User: A tyrosine sits midway along a strand of the site I am studying, on a BMC domain-containing protein from Bacillaceae. How does my nanobody meet it?

Target: MRKTVGMIETIGIATAIEATDRMLKTADVKLFQVNKTDPALITTYIAGDVTAVYAAIEVGKQTAEQTGALVAYSVISAADGQTLERLIVE

Starting nanobody: EVQLVESGGGVVQPGGSLRLSCAASGFTVGDNDMYWYRQAAGIERELIASIYASGTITYVDSVKGRFTISRDNSENTMYLQMNSLRAEDTGLYYCTALVRLQYNGGHMSGRIYWGQGTLVTVSS

Modelled complex:
């Protein structure tokens, strides 16, 4: 089974919640992990078909950009189980 | 290696004009999405203008018709022309770039970089 993984990294929990909510509402993606790192860096991971993940990440980027809270994003197309395992581990 | 350096801020009377510059290094301005934010004292910073790699430009309503974002790829510089300035335009103006990073194997990622800010004061 091939999945695309998207990641968005933001500052602050409020922005992370709003961006995640909008990503999940915009595209057929599944949230599978949220990491919090000091001092307030939130990393949100989604998975789904490649088109859905790109659409969701674009919405998440736009949401975080409104207050300057976006830090980074990543999309890994056709990720396999070893790639997902490394992203999920801590 | 990625750097953004704003310049052009200053003190101006209401109704006046300023042109801000954002000189970029470590990436190509025309290949990446770039933004202007501003932050007045005591409030959260606000996105005011964007220029995307595609050439698409957006503004928030409060600056439409008064501010113009542009870029000059030969100078690797983004600009913000600010006309008809008002007291509420006072603040620290930042340029940012969402710089795309390419990886082997079909990965795609990007990271935001920020300049130091340039101060614009509109006072009578």
């Amino acid at each position: 089974m091939r999945k695309t993984v998207g990641m968005i990294e933001t500052i602050g929990i409020a922005t992370a919640i709003e961006a995640t909510d909008r990503m999940l509402k915009t595209a057929d993606v599944k949230l599978f992990q949220v990491n919090k790192t000091d001092p307030a860096l939130i990393t949100t991971y989604i998975a789904g078909d490649v088109t859905a993940v790109y659409a969701a990440i674009e919405v998440g980027k736009q949401t975080a950009e409104q207050t300057g809270a976006l830090v980074a994003y990543s999309v890994i197309s056709a990720a396999d189980g070893q790639t997902l395992e490394r992203l999920i581990v801590e | 290696e990625v750097q953004l350096v704003e310049s052009g801020g200053g003190v101006v009377q209401p109704g006046g004009s300023l042109r801000l510059s954002c000189a970029a290094s470590g990436f190509t301005v025309g290949d990446n999405d770039m933004y202007w934010y501003r932050q007045a004292a005591g409030i959260e910073r606000e996105l005011i203008a964007s220029i995307y790699a595609s050439g698409t430009i957006t503004y928030v309503d409060s600056v439409k018709g008064r501010f113009t974002i542009s870029r000059d790829n030969s100078e690797n510089t983004m600009y913000l022309q600010m006309n008809s300035l008002r007291a509420e335009d006072t603040g620290l103006y930042y340029c940012t770039a969402l710089v795309r990073l390419q990886y082997n194997g079909g990965h795609m990622s990007g990271r935001i970089y920020w300049g130091q800010g340039t101060l614009v004061t509109v006072s009578s």

Expert: That is target Tyr73, numbering each chain sequentially rather than by an antibody scheme. The binder's CDR3 loop pairs with the strand: Met108, Gly110 and Ile112 form backbone hydrogen bonds with target Val75, Tyr73 and Val71. Binder Leu98 rests against Tyr73, while Tyr35 and several framework residues cover the helix end around target Glu65 to Gly68. However plausible, all structures and binding effects here are computed, not measured.

User: What happens with Leu98→Phe and Ser109→His in CDR3?

Expert: Leu98 touches target Lys61, Leu70 and Tyr73, and Ser109 touches Ser74. The mutant shows a large predicted loss against the parent, meaning the best design so far. No reliable pose emerges, so crowding by the larger rings is only a guess.

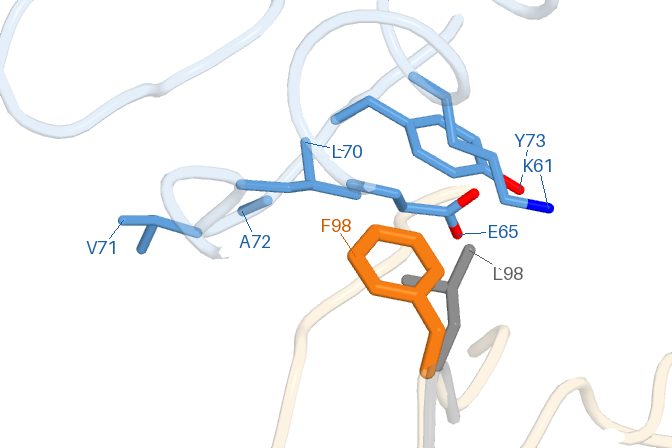
Leu98→Phe, with the old side chain gray, the new one orange, and target residues including Lys61, Leu70 and Tyr73 blue. Each close-up shows one of several predicted models, with close polar atoms joined by dashes; the text follows the consensus of the predictions, so the two can differ.

User: And Gly106→Tyr with Ile112→Ala?

Expert: In CDR3, Gly106 grazes target Ser77, while Ile112 lies against Leu70 and Val71. The pair is predicted to improve binding and becomes the parent. Tyr106 gains a backbone hydrogen bond with Ser77, and Ala112 keeps Val71 but releases Leu70. Binder Arg45 loses its bond to target Gly68. Longer strand pairing may outweigh these losses, though neither substitution is isolated.

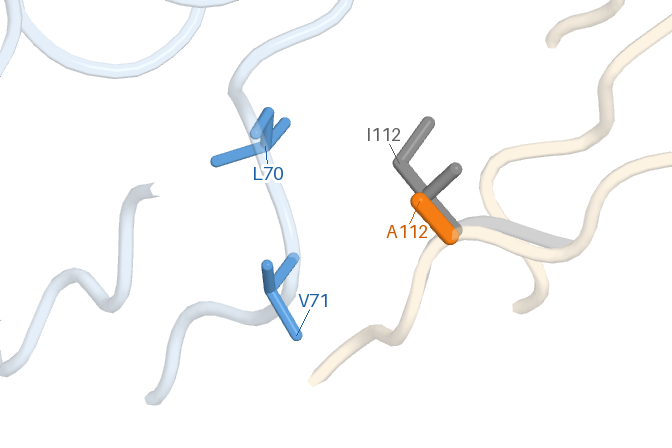
Ile112→Ala beside target Leu70 and Val71.

User: What about Arg100→Lys and Arg111→Thr?

Expert: These CDR3 arginines only brush the target, the first at Tyr73, the second at Glu9, Val71 and Ala72. Replacing them is expected to reduce affinity sharply. The mutant cannot be placed with confidence, and such light contacts do not explain the loss.

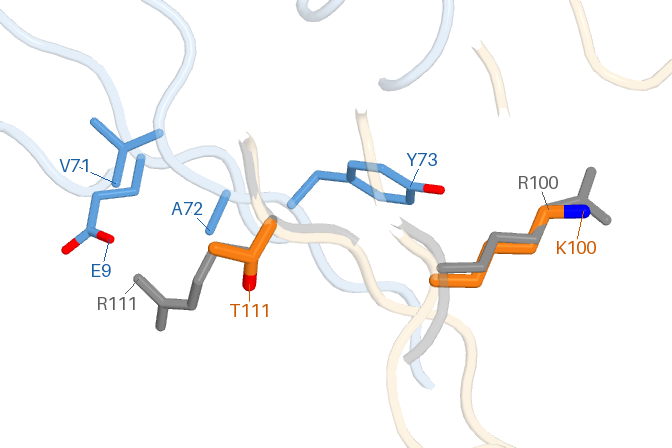
Arg100→Lys and Arg111→Thr near target Glu9, Val71, Ala72 and Tyr73.

User: How does Met108→Glu fare alone?

Expert: In this parent, Met108 leans on target Tyr73 and pairs with the Val75 backbone. The substitution brings a predicted gain and is carried forward. Glu108 keeps both contacts and adds a hydrogen bond to Tyr73, suggesting that a carboxylate suits the tyrosine hydroxyl better than methionine does.

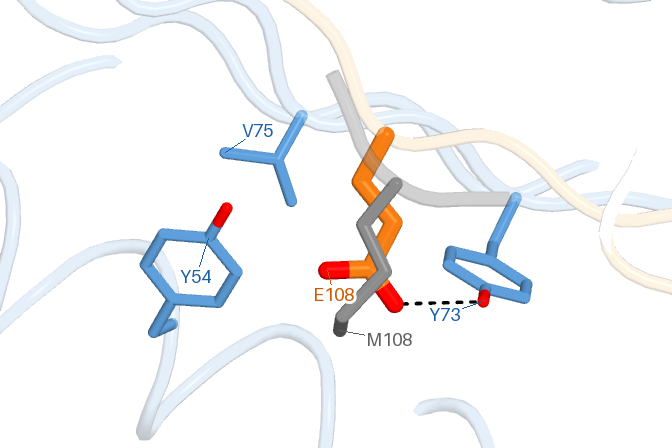
Met108→Glu among target Tyr54, Tyr73 and Val75.

User: Suppose Leu98→Phe comes with Gly110→Phe?

Expert: Leu98 contacts target Leu70 and Tyr73, and Gly110 pairs with the Tyr73 backbone. This mutant is far inferior by the score. Both new rings touch Tyr73, while binder Glu108 loses its hold there, so they may displace a useful interaction.

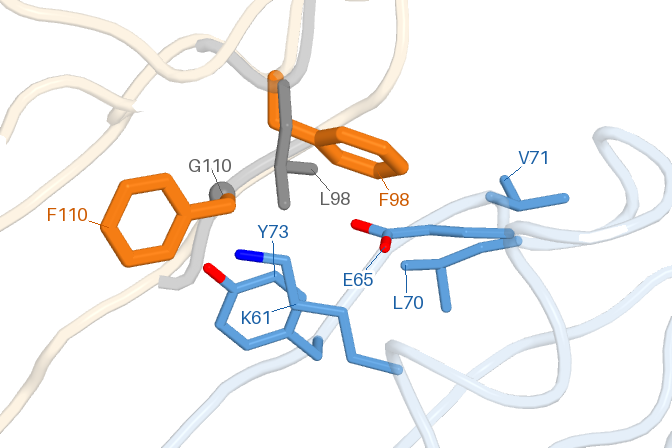
Leu98→Phe and Gly110→Phe near target Leu70 and Tyr73.

User: What of Leu98→Val with Glu108→His?

Expert: Leu98 sits against target Leu70 and Tyr73, and Glu108 hydrogen-bonds to Tyr73. The result is a predicted loss. Val98 retains both neighbours, while His108 trades Tyr73 for target Tyr54. The shorter valine may fit less snugly, but either substitution could contribute.

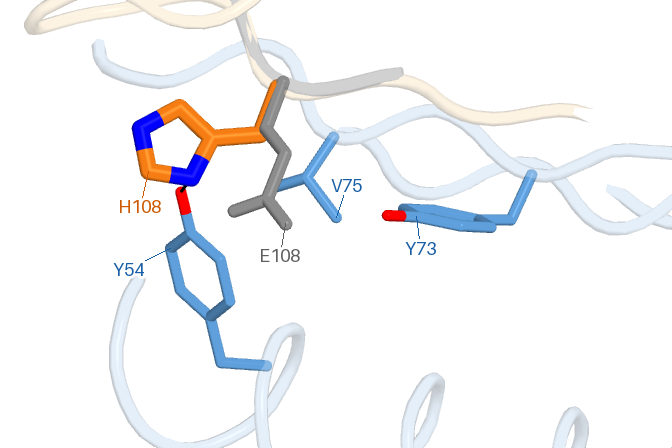
Glu108→His with target Tyr54, Tyr73 and Val75.

User: And Leu98→Tyr by itself?

Expert: This replaces only the leucine lying on target Leu70 and Tyr73. It is predicted to impair binding severely, and no dependable pose remains. The space probably suits a compact aliphatic side chain better than a long ring with a polar tip.

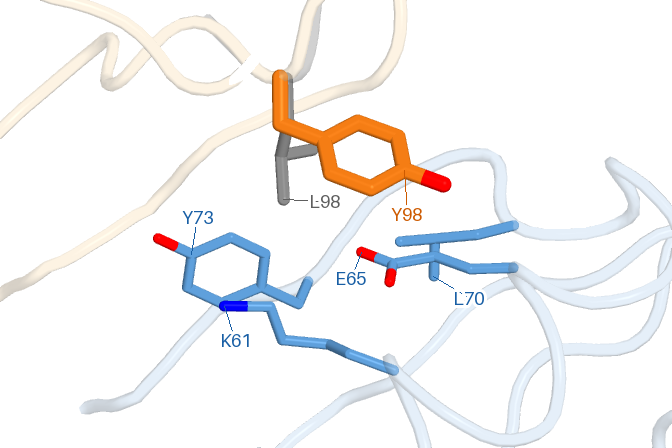
Leu98→Tyr amid target Lys61, Glu65, Leu70 and Tyr73.

User: What do Tyr106→Trp and Gly110→Val do?

Expert: Both old residues bond through the backbone, to target Ser77 and Tyr73 respectively. Predicted binding is about unchanged, so the parent stays. Those bonds persist, Trp106 reaches target Ile76, Val110 touches Tyr73, and binder Asp33 forms a salt bridge with target Lys61. Binder Leu98 and Glu108 lose Tyr73, however, so gains and losses may cancel.

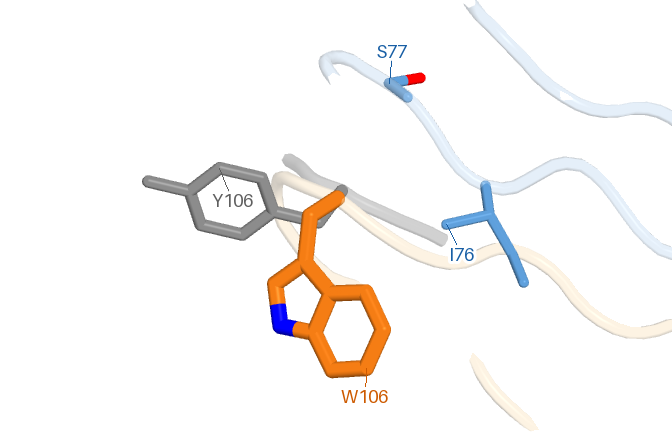
Tyr106→Trp beside target Ile76 and Ser77.

User: How about Leu98→Pro and Gly110→Ile?

Expert: Both positions meet target Tyr73, and Leu98 also meets Leu70. A large predicted loss follows, with no trustworthy pose. Proline restricts the backbone and lacks an amide hydrogen, which might distort the base of CDR3, though the isoleucine may also matter.

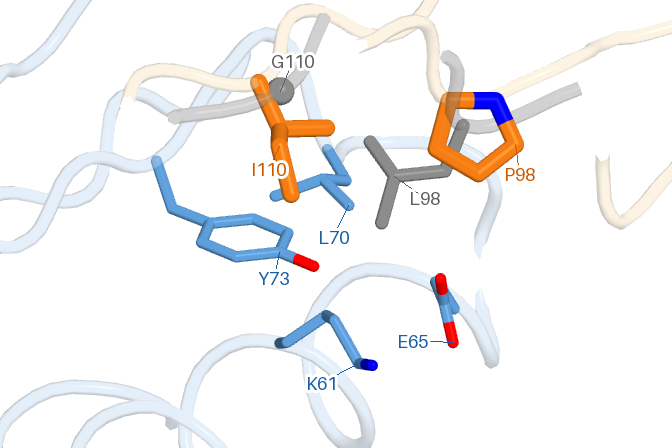
Leu98→Pro and Gly110→Ile near target Leu70 and Tyr73.

User: And Glu108→Phe with Arg111→His?

Expert: Glu108 bonds to target Tyr73 and Val75, while Arg111 skims Val71 and Ala72. The pair is expected to reduce affinity greatly. Yet Phe108 nestles among Tyr54, Tyr73 and Val75, and His111 rests on Ala72. Added packing may not repay losing the hydrogen bond to Tyr73, or the arginine.

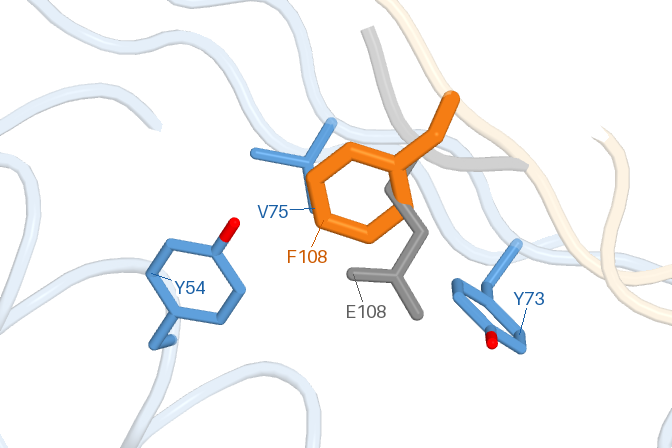
Glu108→Phe among target Tyr54, Tyr73 and Val75.

User: What about Tyr35→Phe and Ala112→Thr?

Expert: Tyr35, in CDR1, touches and hydrogen-bonds to target Glu65, and Ala112 holds Val71. This mutant is superior by the score and becomes the parent. Phe35 still touches Glu65 without the bond, while Thr112 keeps Val71 and adds a hydrogen bond to the target Leu70 backbone. A small hydroxyl side chain plausibly suits that exposed backbone, but the credit cannot be divided.

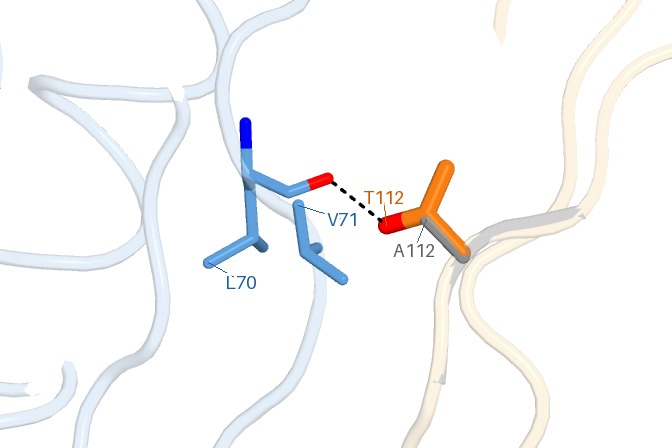
Ala112→Thr beside target Leu70 and Val71.

User: How do Leu98→Ile and Arg111→Val compare?

Expert: Leu98 adjoins target Leu70 and Tyr73, and Arg111 lightly meets Val71 and Ala72. Together the substitutions are predicted to impair binding. Ile98 keeps its neighbours and adds target Glu65, while Val111 remains peripheral. The contacts offer no clear explanation.

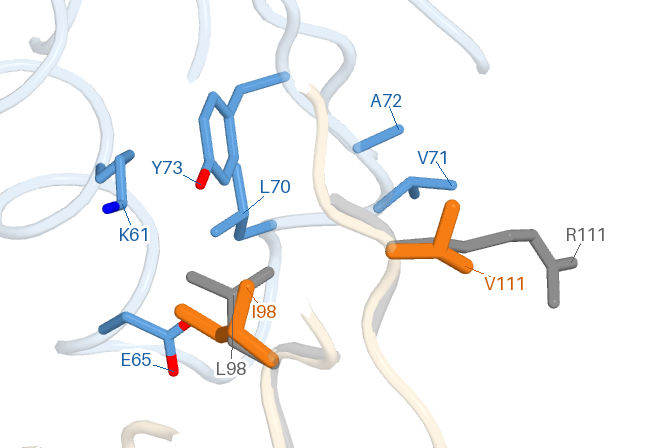
Leu98→Ile and Arg111→Val near target Glu65 and Leu70 through Tyr73.

User: Suppose Phe35→Thr accompanies Leu98→Trp?

Expert: Phe35 covers target Glu65, and Leu98 covers Leu70 and Tyr73. The predicted loss is large, and the binder finds no convincing placement. Tryptophan may be too bulky, and threonine may leave Glu65 uncovered.

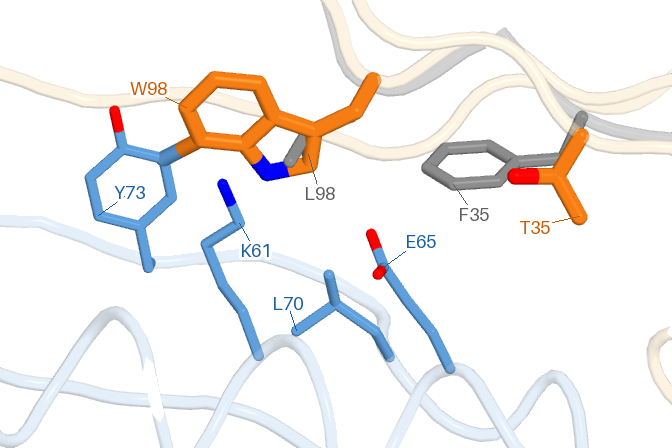
Phe35→Thr and Leu98→Trp near target Lys61, Glu65, Leu70 and Tyr73.

User: What follows from Ser109→Asp and Arg111→Gly?

Expert: Ser109 lies against target Ser74, while Arg111 grazes Val71 and Ala72. By the score, the mutant is far inferior. Its pose is uncertain, but the shift toward negative charge or glycine's flexibility could unsettle the pairing strand.

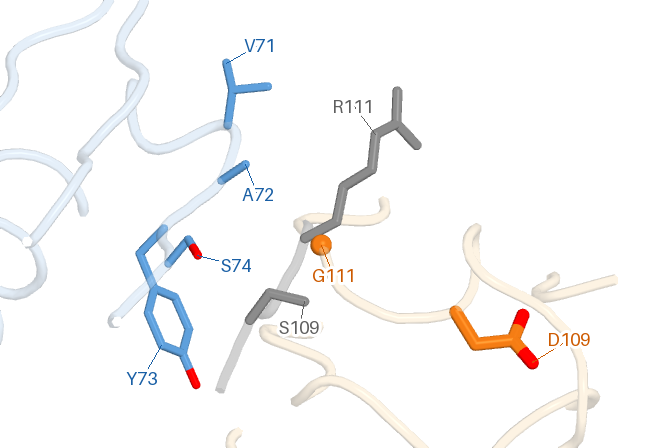
Ser109→Asp and Arg111→Gly laid onto the parent's pose, beside target Val71 through Ser74.

User: And Thr56→Ser?

Expert: Thr56, in CDR2, has no lasting contact with the target. Expected affinity is essentially the same, and the parent is kept. Serine makes no steady contact either, so the missing methyl group probably matters little.

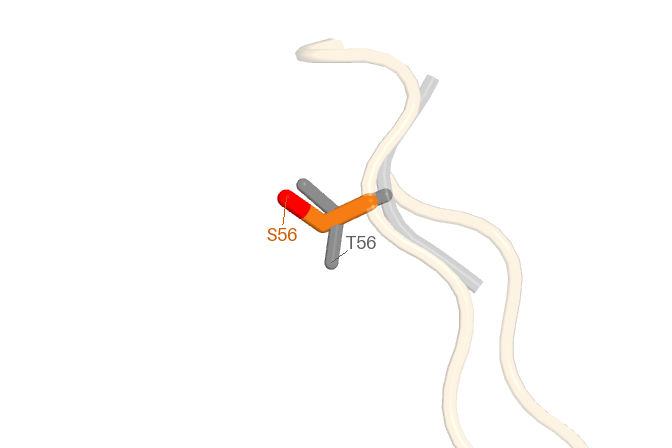
Thr56→Ser, with no target residue near enough to draw.

User: What about Phe35→Arg with Thr112→Gly?

Expert: Phe35 touches target Glu65, and Thr112 bonds to Leu70 and Val71. This pair is predicted to impair binding strongly. Arg35 forms a salt bridge with Glu65, but Gly112 keeps only the backbone bond to Val71, and binder Leu47 leaves target Gln66. The charge pair apparently cannot offset what is lost.

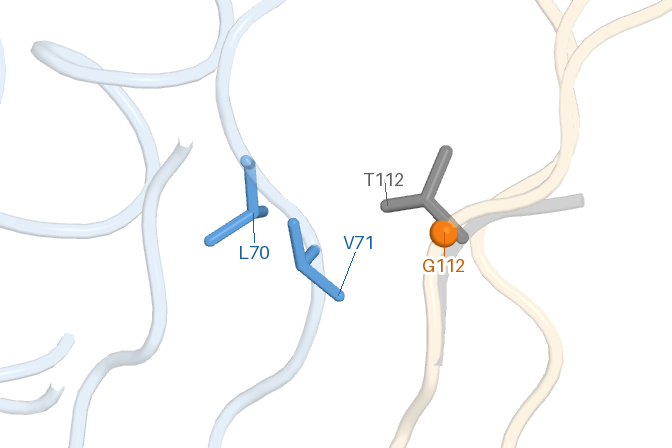
Thr112→Gly beside target Leu70 and Val71.

User: How does Phe35→Tyr do with Leu98→Phe?

Expert: Phe35 meets target Glu65, and Leu98 meets Leu70 and Tyr73. The outcome is a large predicted loss. Tyr35 regains its hydrogen bond, Phe98 adds target Lys61, and binder Asp33 forms a salt bridge with that lysine. These contacts do not account for the result, although it matches the other mutants with an aromatic residue at 98.

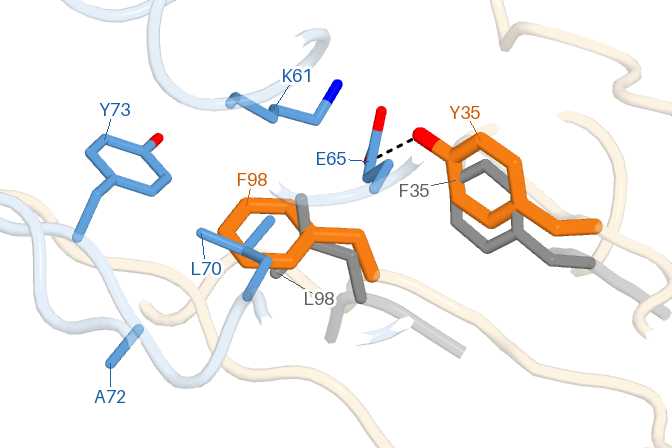
Phe35→Tyr and Leu98→Phe near target Lys61, Glu65, Leu70 and Tyr73.

User: And His107→Val with Glu108→His?

Expert: In this parent's CDR3, His107 bonds to target Ser74 and touches Ile76, while the Glu108 side chain bonds to Tyr54 and Tyr73. The mutant is about level by the score and is not adopted. Val107 keeps Ile76, and His108 keeps Tyr54 and the Val75 backbone. The bonds to Ser74 and Tyr73 thus seem dispensable in this combination.

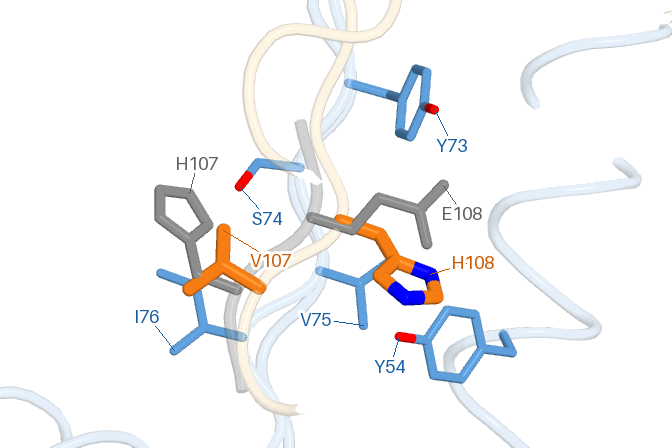
His107→Val and Glu108→His with target Tyr54 and Tyr73 through Ile76.

User: What do Ser109→Asn and Thr112→Ile do?

Expert: Ser109 touches target Ser74, and Thr112 bonds to Leu70 and Val71. The substitutions are expected to reduce affinity. Asn109 still meets Ser74, Ile112 swaps the Leu70 hydrogen bond for packing, and binder Leu98 picks up target Lys61. Losing threonine's hydroxyl is a possible cause, though asparagine may contribute.

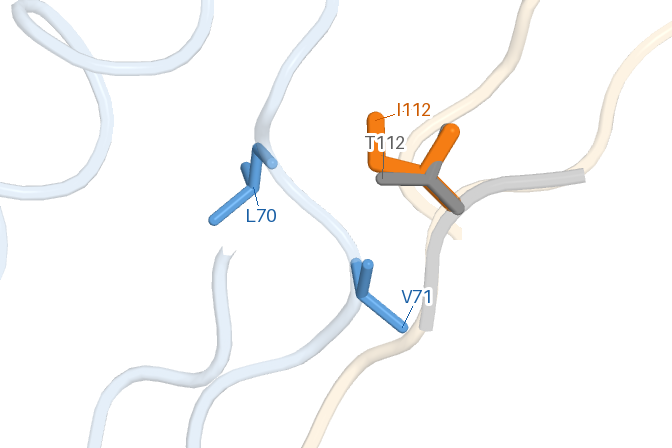
Thr112→Ile beside target Leu70 and Val71.

User: Which design comes out best overall?

Expert: It is the current parent: EVQLVESGGGVVQPGGSLRLSCAASGFTVGDNDMFWYRQAAGIERELIASIYASGTITYVDSVKGRFTISRDNSENTMYLQMNSLRAEDTGLYYCTALVRLQYNGYHESGRTYWGQGTLVTVSS

Relative to the start, it carries Tyr35→Phe, Gly106→Tyr, Met108→Glu and Ile112→Thr. It is far superior by the score, and its interface is predicted with confidence.

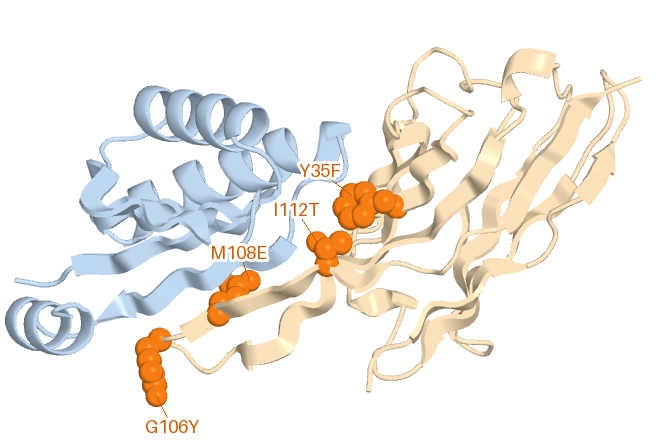
The whole final complex, with the target pale blue, the binder pale orange, and side chains that differ from the start as orange spheres.

User: So what does this target want from a binder?

Expert: The predictions favor a CDR3 that pairs along the target strand from Val71 to Ser77, through the backbones of binder positions 106, 108, 110 and 112. At 108 they favor a polar side chain that reaches the target tyrosines, with glutamate best supported and histidine level in one pairing. Threonine at 112 and an aromatic residue at 106 also fit, though that evidence comes from double substitutions. Leucine is preferred at 98, against target Leu70 and Tyr73, while binder Phe35, Tyr37, Leu47 and Trp114 cover the helix end.

They disfavor aromatic residues or proline at 98, and mutants with valine or isoleucine there lose too, though less. Gly110 is the safest choice, although valine is tolerated in one combination. Ser109 and Arg111 are best left alone, since every mutant changing either shows a predicted loss, albeit always with a second substitution. Extra contacts or a new salt bridge do not by themselves signal a predicted gain.